Editing a minibinder against DNA polymerase III subunit chi

The target is DNA polymerase III subunit chi from Idiomarinaceae: MARVTFYVVSNAAPAALLTAACQLIAQQFNQRRRIVVFNQDQTQAEAIDELLWQIPAERFIPHNLIGEGPLAGTPVLLGWDQPAAELSKQRNVVFNLRQQVPELTRQIQEIIDFVPADENGKELARERYRHYRQLGMQLATLPAPE

The starting binder is: HSTETRKVSVFLPLPSEDEVDKVNRIRKGVVEGLEYRVGAGSFEDEPPAKIQITVPADLTEAEVADVKEAAKADVRRRIAQ

Co-folded model of the target and the binder:
Amino acid sequence: MARVTFYVVSNAAPAALLTAACQLIAQQFNQRRRIVVFNQDQTQAEAIDELLWQIPAERFIPHNLIGEGPLAGTPVLLGWDQPAAELSKQRNVVFNLRQQVPELTRQIQEIIDFVPADENGKELARERYRHYRQLGMQLATLPAPE
Amino acid sequence: HSTETRKVSVFLPLPSEDEVDKVNRIRKGVVEGLEYRVGAGSFEDEPPAKIQITVPADLTEAEVADVKEAAKADVRRRIAQ
């Protein structure tokens, strides 16, 4: 019985969703969770990589893009086009930054997803919400951190 | 005149977990006129330092390898201080 939490991003400013994602990634890391982030494309993965060097300001969150070193040892793994099942091995939390629900294995217990501020993004998020519900997952919605 | 850049990463094994705080206090440096940033941490027993260097996009692989080695040497030197 996997759980999906949608964080609602009210701020339409560029990078607001990715900034909120990095804050939540840091929160999960502080709980000693192993994280995989499924990005829409390499450009988004590189944007998250850049932000994790900066957010939070007081500590370094260890993170790798796919191909940057050992997969198993890194607390935060950033992927964009690799098979979800391979990336999710030994991960506690999946962050979905893709427009569609990623292929999930039965081992996935917790998913963090987002509702962006724009209308097209909201429509895509409603489609993901329905898809997770059809998969029998528990759904919650919370405001994203600011 | 303007040259596009790219980022390359290299990993430096640390002698012990005692060095993690030292690496994270270093944060940044310059080698051969190129900026790098460094951080360390992992849930595993031997946390590597990740060094990311901003290089001209047209550097050859051999030039990138040289810059990576210079950056690792610079971090080792600064840890030892």

All structures and binding effects here are computed predictions, not experimental findings.

Does Phe43Asn/Gln52Thr raise predicted binding? The binder's loop residue Phe43 lies against target Phe29, Arg32, Arg33, Arg34 and Pro75, while its Gln52 hydrogen-bonds to target Asp49 and Trp53. It doesn't; binding is about flat, and the starting design remains the incumbent, the best so far. The binder shifts, Asn43 makes no lasting contact and Thr52 only grazes Trp53. New contacts from binder Lys50 to target Phe60 and His63 may compensate.

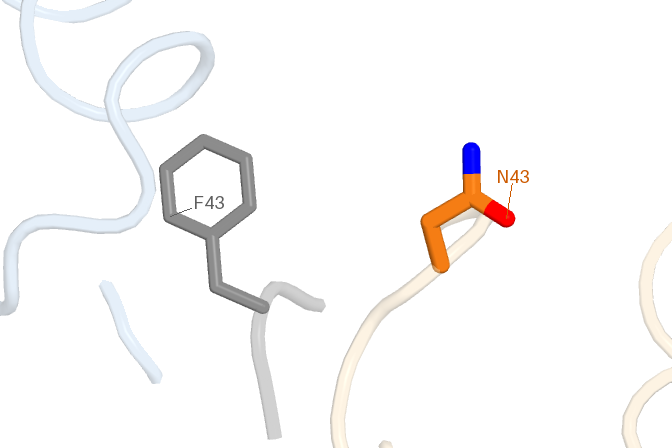
Phe43Asn, with the old binder laid onto the new pose and no target residue near enough to draw; close-ups show old side chains gray, new ones orange and target residues blue. Throughout, dashed lines are the polar contacts of just the one model drawn; a bond that most other predictions lack is treated as absent in the text.

Does Phe11Ile retain, exceed or fall short of the incumbent's predicted binding? Phe11, on the binder's first strand, rests on target Asn64, Glu68 and Gly69. The variant exceeds it and becomes the incumbent. Ile11 touches Asn64 and Thr74, while binder Pro48 gains target Pro62 and Lys50 gains Phe60 and His63. The compact, branched side chain probably lets the sheet settle closer.

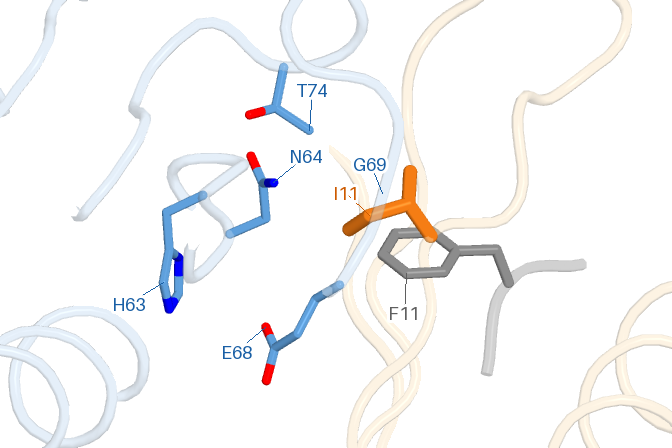
Phe11Ile with target His63, Asn64, Glu68, Gly69 and Thr74.

What is the expected effect of Pro48Phe, where the binder's fourth strand meets target Pro62 and Thr74? Greatly reduced binding. Phe48 keeps only Pro62, and binder Ile11 also loses Thr74. A large ring may fit poorly where the small, rigid proline sits.

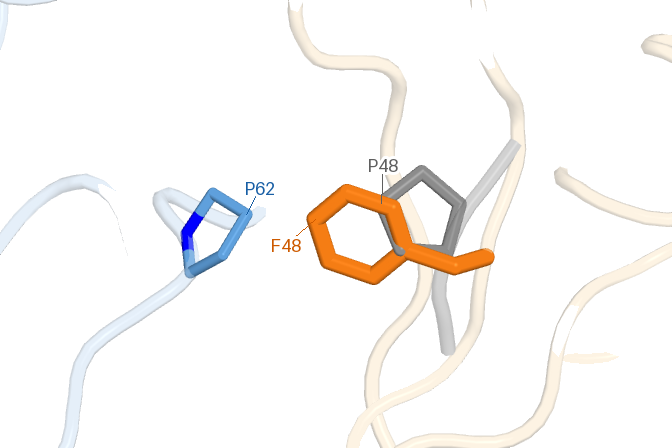
Pro48Phe with target Pro62, the old binder laid onto the new pose.

Does Arg37Ala raise modelled binding? Arg37, on the binder's third strand, forms a salt bridge with target Glu50 and lies against Trp53. It doesn't; it lowers it sharply. The complex cannot be placed with confidence, so the new contacts are unknown. Alanine offers neither charge nor reach, which suggests that arginine anchors the binder on this target helix.

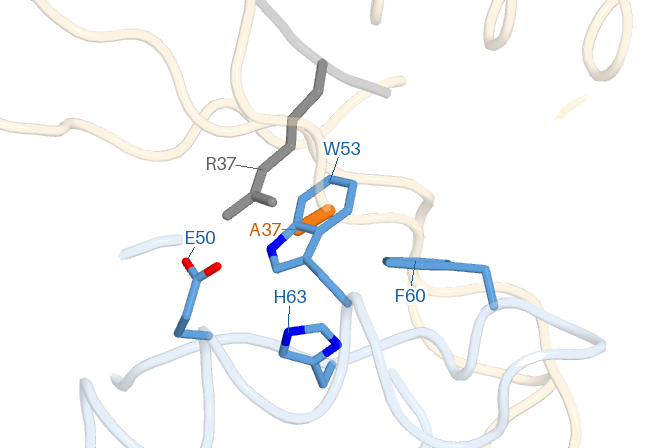
Arg37Ala laid onto the earlier pose, with target Glu50, Trp53, Phe60 and His63.

How does Ala40Ser/Phe43Ser compare with the incumbent? Binder Ala40 brushes target Phe60 and Pro62, and Phe43 rests on Phe29, Arg34 and Pro75. Its predicted binding falls far short. The serines merely skim Phe60 and Pro75, respectively, and binder Glu44 loses its salt bridge with target Arg34. Hydroxyls may suit these nonpolar surfaces poorly, but neither edit can be singled out.

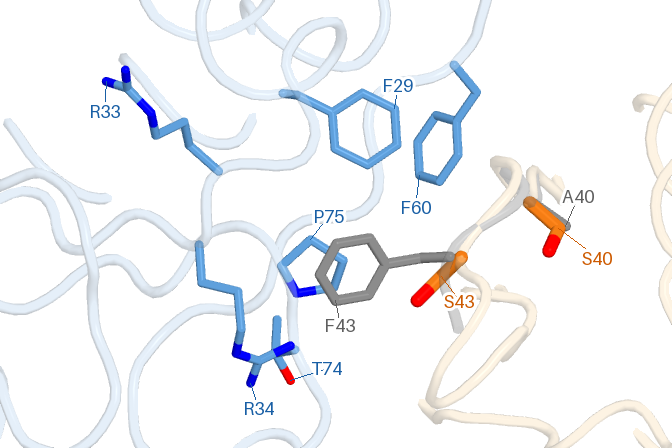
Phe43Ser and Ala40Ser with target Phe29, Arg33, Arg34, Phe60, Thr74 and Pro75.

What does Ser9Ile/Gly41Ser do to computed binding? Binder Ser9 sits against target Glu68, and Gly41 lightly touches Phe60 and Pro62. Binding is much reduced. Ile9 stays on Glu68 and Ser41 presses on Pro62, but binder Pro48 loses Pro62, Ile11 trades Thr74 for Pro70, and the Glu44 salt bridge goes. Added bulk at either position could be disturbing the fit.

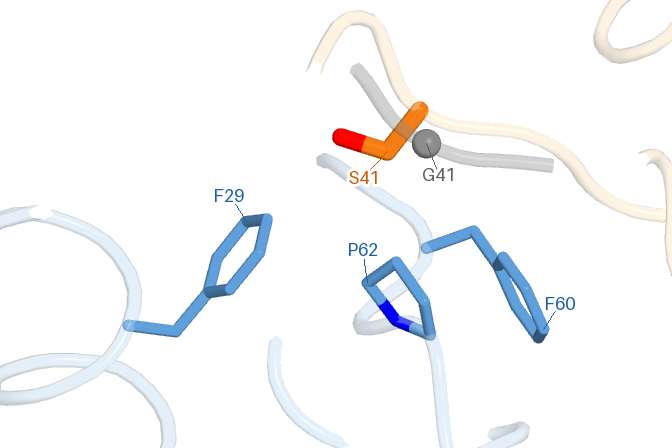
Gly41Ser with target Phe29, Phe60 and Pro62.

Does Glu44Gln, at the binder's loop residue that pairs with target Arg34, raise predicted binding? It doesn't; binding is essentially level. Neutral Gln44 hardly reaches Arg34, while binder Ser9 gains a hydrogen bond to target Glu68. The salt bridge seems dispensable, perhaps because water competes well for charges on a loop.

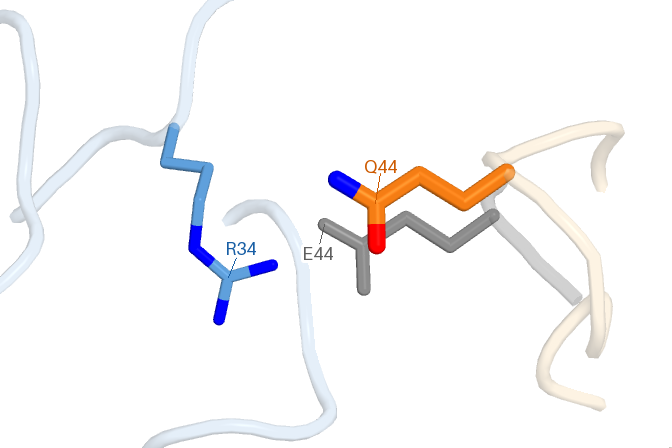
Glu44Gln with target Arg34.

Does Ile11Met/Glu44Gln match, beat or trail the incumbent's modelled binding? Binder Ile11 contacts target Asn64 and Thr74, and Glu44 pairs with Arg34. It trails far behind, and no reliable pose emerges. Since Glu44Gln alone changes little, methionine is the likely cause: its long, flexible chain may lack the firm shape of isoleucine.

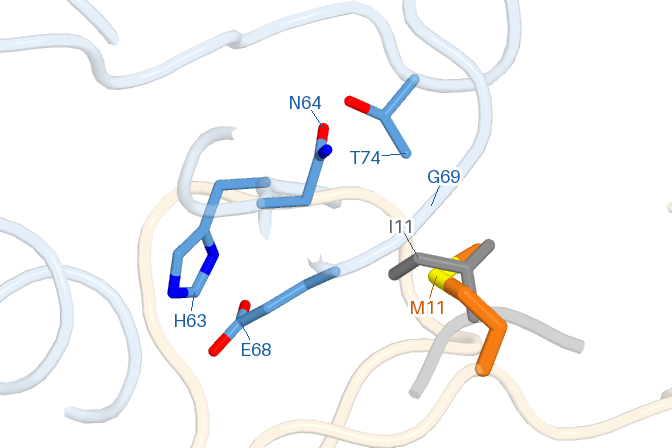
Ile11Met laid onto the earlier pose, with target His63, Asn64, Glu68, Gly69 and Thr74.

What is predicted for Ser9Met/Gln52Met, where the binder touches target Glu68 and Trp53, respectively? Reduced binding. Each methionine keeps its partner, and binder residues 42 to 44 gain contacts with target Gly73. However, Ile11 loses Thr74, Pro48 loses Pro62 and Lys50 loses Phe60. The loop's gains apparently cannot repay the sheet's losses, though which edit is responsible is unclear.

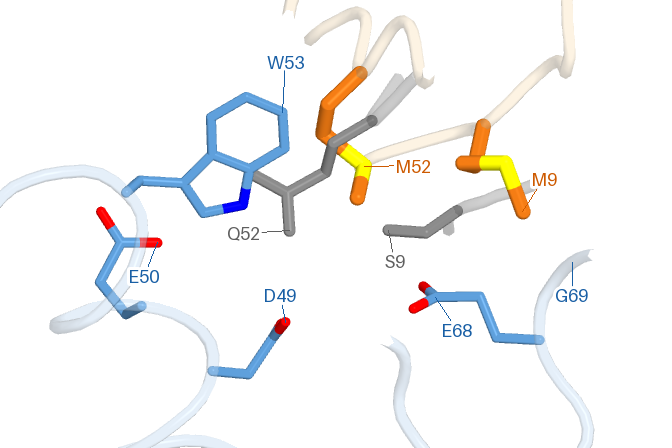
Gln52Met and Ser9Met with target Asp49, Glu50, Trp53, Glu68 and Gly69.

Does Ala40Ile raise expected binding? Binder Ala40 sits at the edge of target Phe60 and Pro62. It doesn't; it lowers it. Ile40 only brushes Phe60, and the binder shifts, bringing its Lys7 to target Asp49, Leu65 and Glu68 while Ile11 leaves Thr74 and Pro48 leaves Pro62. The extra bulk seems to displace the binder without improving packing.

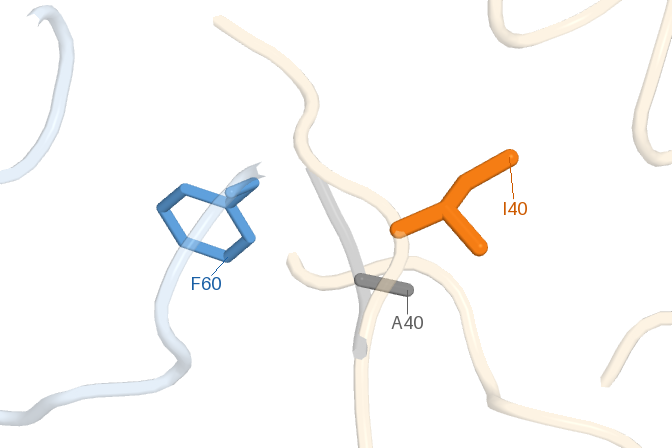
Ala40Ile with target Phe60.

Where does Arg37Gln stand against the incumbent, whose arginine meets target Glu50 and Trp53? Its predicted binding falls short. Gln37 still rests on Trp53, but the salt bridge is gone, and binder Ser9, Ile11 and Pro48 each lose packing. Glutamine fares less badly than alanine, suggesting that both length and positive charge count.

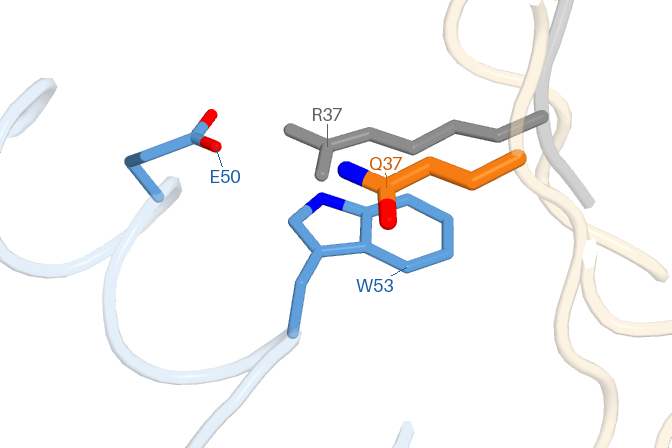
Arg37Gln with target Glu50 and Trp53.

What is the modelled consequence of Gly41Phe/Pro48Phe? Binder Gly41 skims target Phe60 and Pro62, and Pro48 lies on Pro62 and Thr74. Greatly weakened binding. The pose moves, with Phe41 against Phe60 and Pro62 and Phe48 out of stable contact. Pro48Phe alone is already very costly, so this step shows only that the second ring does not rescue it.

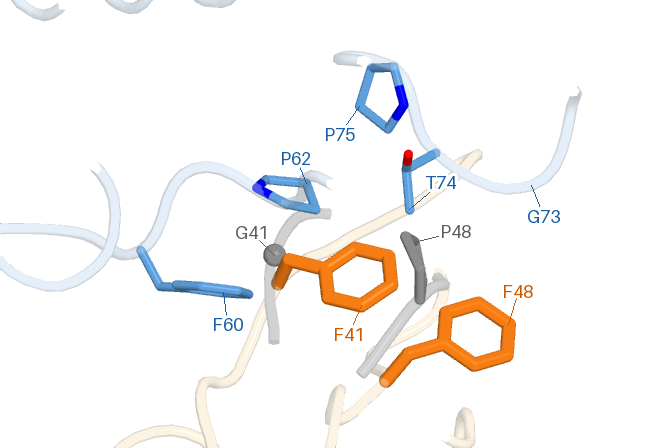
Gly41Phe and Pro48Phe with target Phe60, Pro62, Gly73, Thr74 and Pro75.

Does Lys50Phe/Gln52Leu raise predicted binding? Binder Lys50 forms salt bridges with target Asp49 and Glu68, hydrogen-bonds to the His63 backbone and lies against Trp53, Phe60 and His63; Gln52 rests on Trp53. It doesn't; it lowers it greatly. In a shifted pose, Phe50 touches Trp53, Phe60, Pro62 and Thr74, and Leu52 keeps Trp53. Neither can form the lost polar bonds, which probably contributes to the drop.

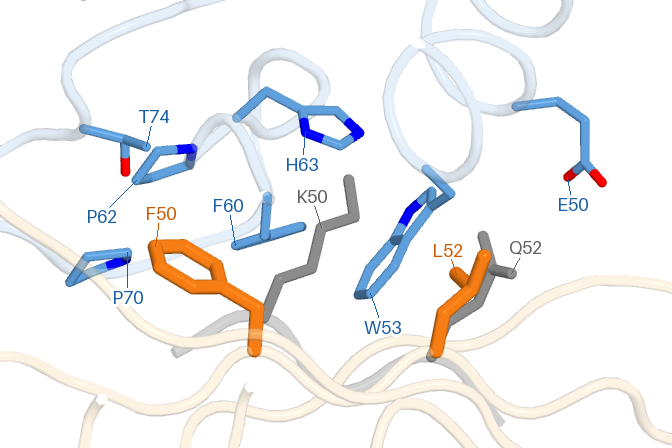
Lys50Phe and Gln52Leu with target Glu50, Trp53, Phe60, Pro62, His63, Pro70 and Thr74.

How does Lys50Phe alone, replacing the same link to target Asp49, Glu68 and His63, compare with the incumbent? Its computed binding falls short, though by less than the double edit, so Leu52 probably adds a cost there. Phe50 lies on target Phe60, Pro62, Asn64 and Thr74, while binder Ile11 loses Thr74 and Pro48 loses Pro62. Nonpolar contact seems a poor substitute for a positive charge between acidic residues.

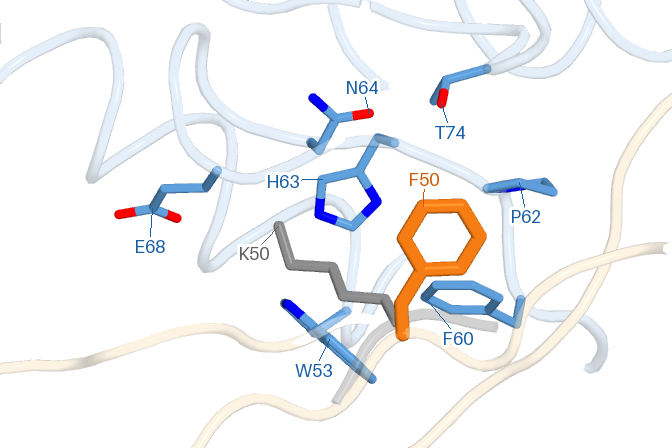
Lys50Phe with target Trp53, Phe60, Pro62, His63, Asn64, Glu68 and Thr74.

What is the expected effect of Phe43Gly, which removes the binder's ring from target Phe29, Arg34 and Pro75? Largely unaltered binding. Gly43 has no persistent contact, and binder Ser9 gains a hydrogen bond to target Glu68. The ring evidently adds little overall, so the drop with Ala40Ser/Phe43Ser more likely reflects Ser40 or something particular to Ser43.

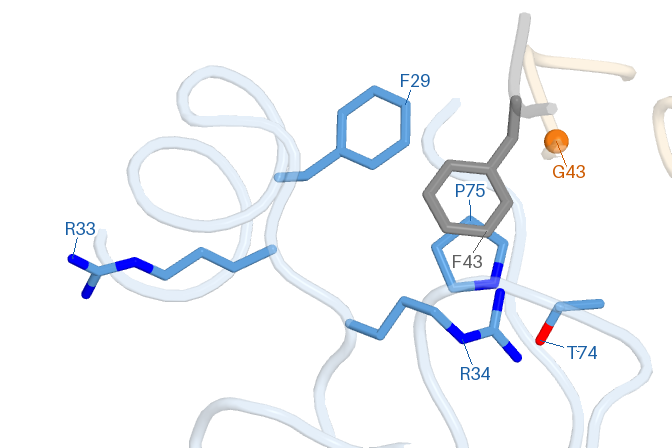
Phe43Gly with target Phe29, Arg33, Arg34, Thr74 and Pro75.

Does Pro47Lys/Lys72Val raise modelled binding? Neither binder residue, one in a loop and one in the second helix, steadily touches the target. It does, and the variant becomes the incumbent. The new residues also stay clear, but binder Glu46 replaces Glu44 as the partner of target Arg34, and Ile11 gains Pro70. The effect looks indirect, perhaps through a freer loop, and cannot be assigned to either edit.

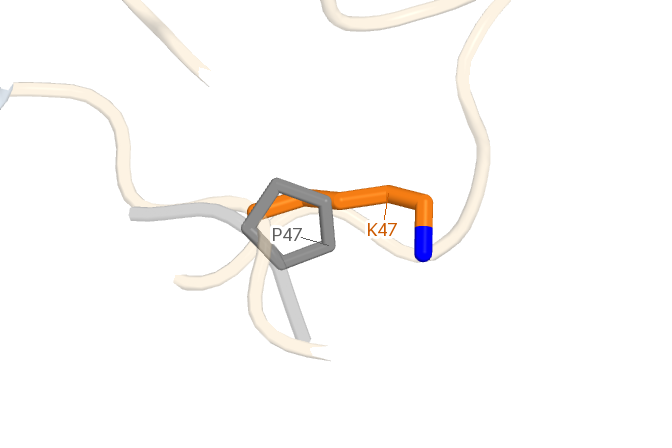
Pro47Lys, with no target residue close enough to draw.

Does Phe43Tyr retain, exceed or fall short of the new incumbent's predicted binding? Binder Phe43 here lies against target Phe29, Arg32, Arg33, Arg34 and Pro75. It falls far short. Tyr43 keeps those neighbors and adds hydrogen bonds to the arginines' backbone, while binder Glu46 loses Arg34 and Ile11 loses Gly69. The hydroxyl may pin the loop awkwardly, but the contacts do not explain so large a drop.

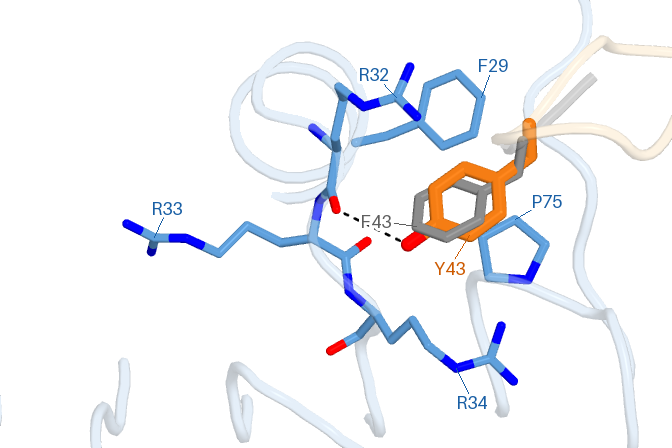
Phe43Tyr with target Phe29, Arg32, Arg33, Arg34 and Pro75.

What does Glu46Pro do to expected binding, given that binder Glu46 forms a salt bridge with target Arg34? Binding is reduced. Pro46 makes no lasting contact, and binder Glu44 takes the bridge back. Position 46 may be the better place for that charge, or proline may constrain the loop unfavorably.

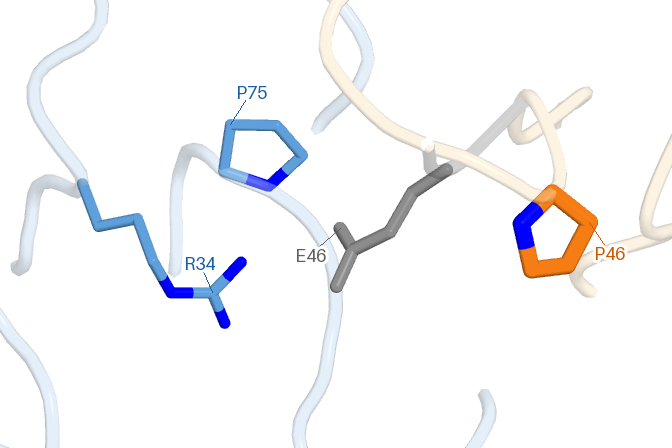
Glu46Pro with target Arg34 and Pro75.

The best design overall carries Phe11Ile/Pro47Lys/Lys72Val, has a confidently modelled interface and is predicted to bind far better than the start. Its sequence is: HSTETRKVSVILPLPSEDEVDKVNRIRKGVVEGLEYRVGAGSFEDEKPAKIQITVPADLTEAEVADVKEAAVADVRRRIAQ

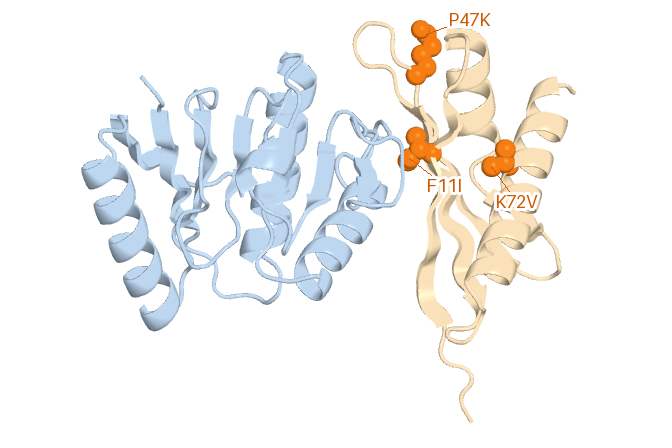
The whole final complex, with the target pale blue, the binder pale orange and side chains that differ from the start as orange spheres.

What does this target want from a binder? The predictions favor long, positively charged side chains at binder positions 37 and 50: arginine against target Glu50 and Trp53, and lysine reaching Asp49, Glu68 and the His63 backbone. Every neutral replacement tried there lowers predicted binding. Binder Lys7, Ser9 and Gln52 add polar contacts to Glu50, Glu68 and Asp49, respectively, though none is edited alone.

Beside these charges, the predictions favor compact shapes: isoleucine at binder position 11, near target Gly69, Pro70 and Thr74, proline at 48 against Pro62, and small residues at 40 and 41. Most weaker variants lose packing at 11 or 48, so added bulk nearby is best avoided even when it brings new contacts.

In the binder's loop, the predictions favor glutamate over proline at 46, facing target Arg34, with Lys47 and the helix residue Val72 kept as a pair. The charge at 44 and the ring at 43 appear dispensable where tested, but tyrosine at 43 is one to avoid despite its extra hydrogen bonds.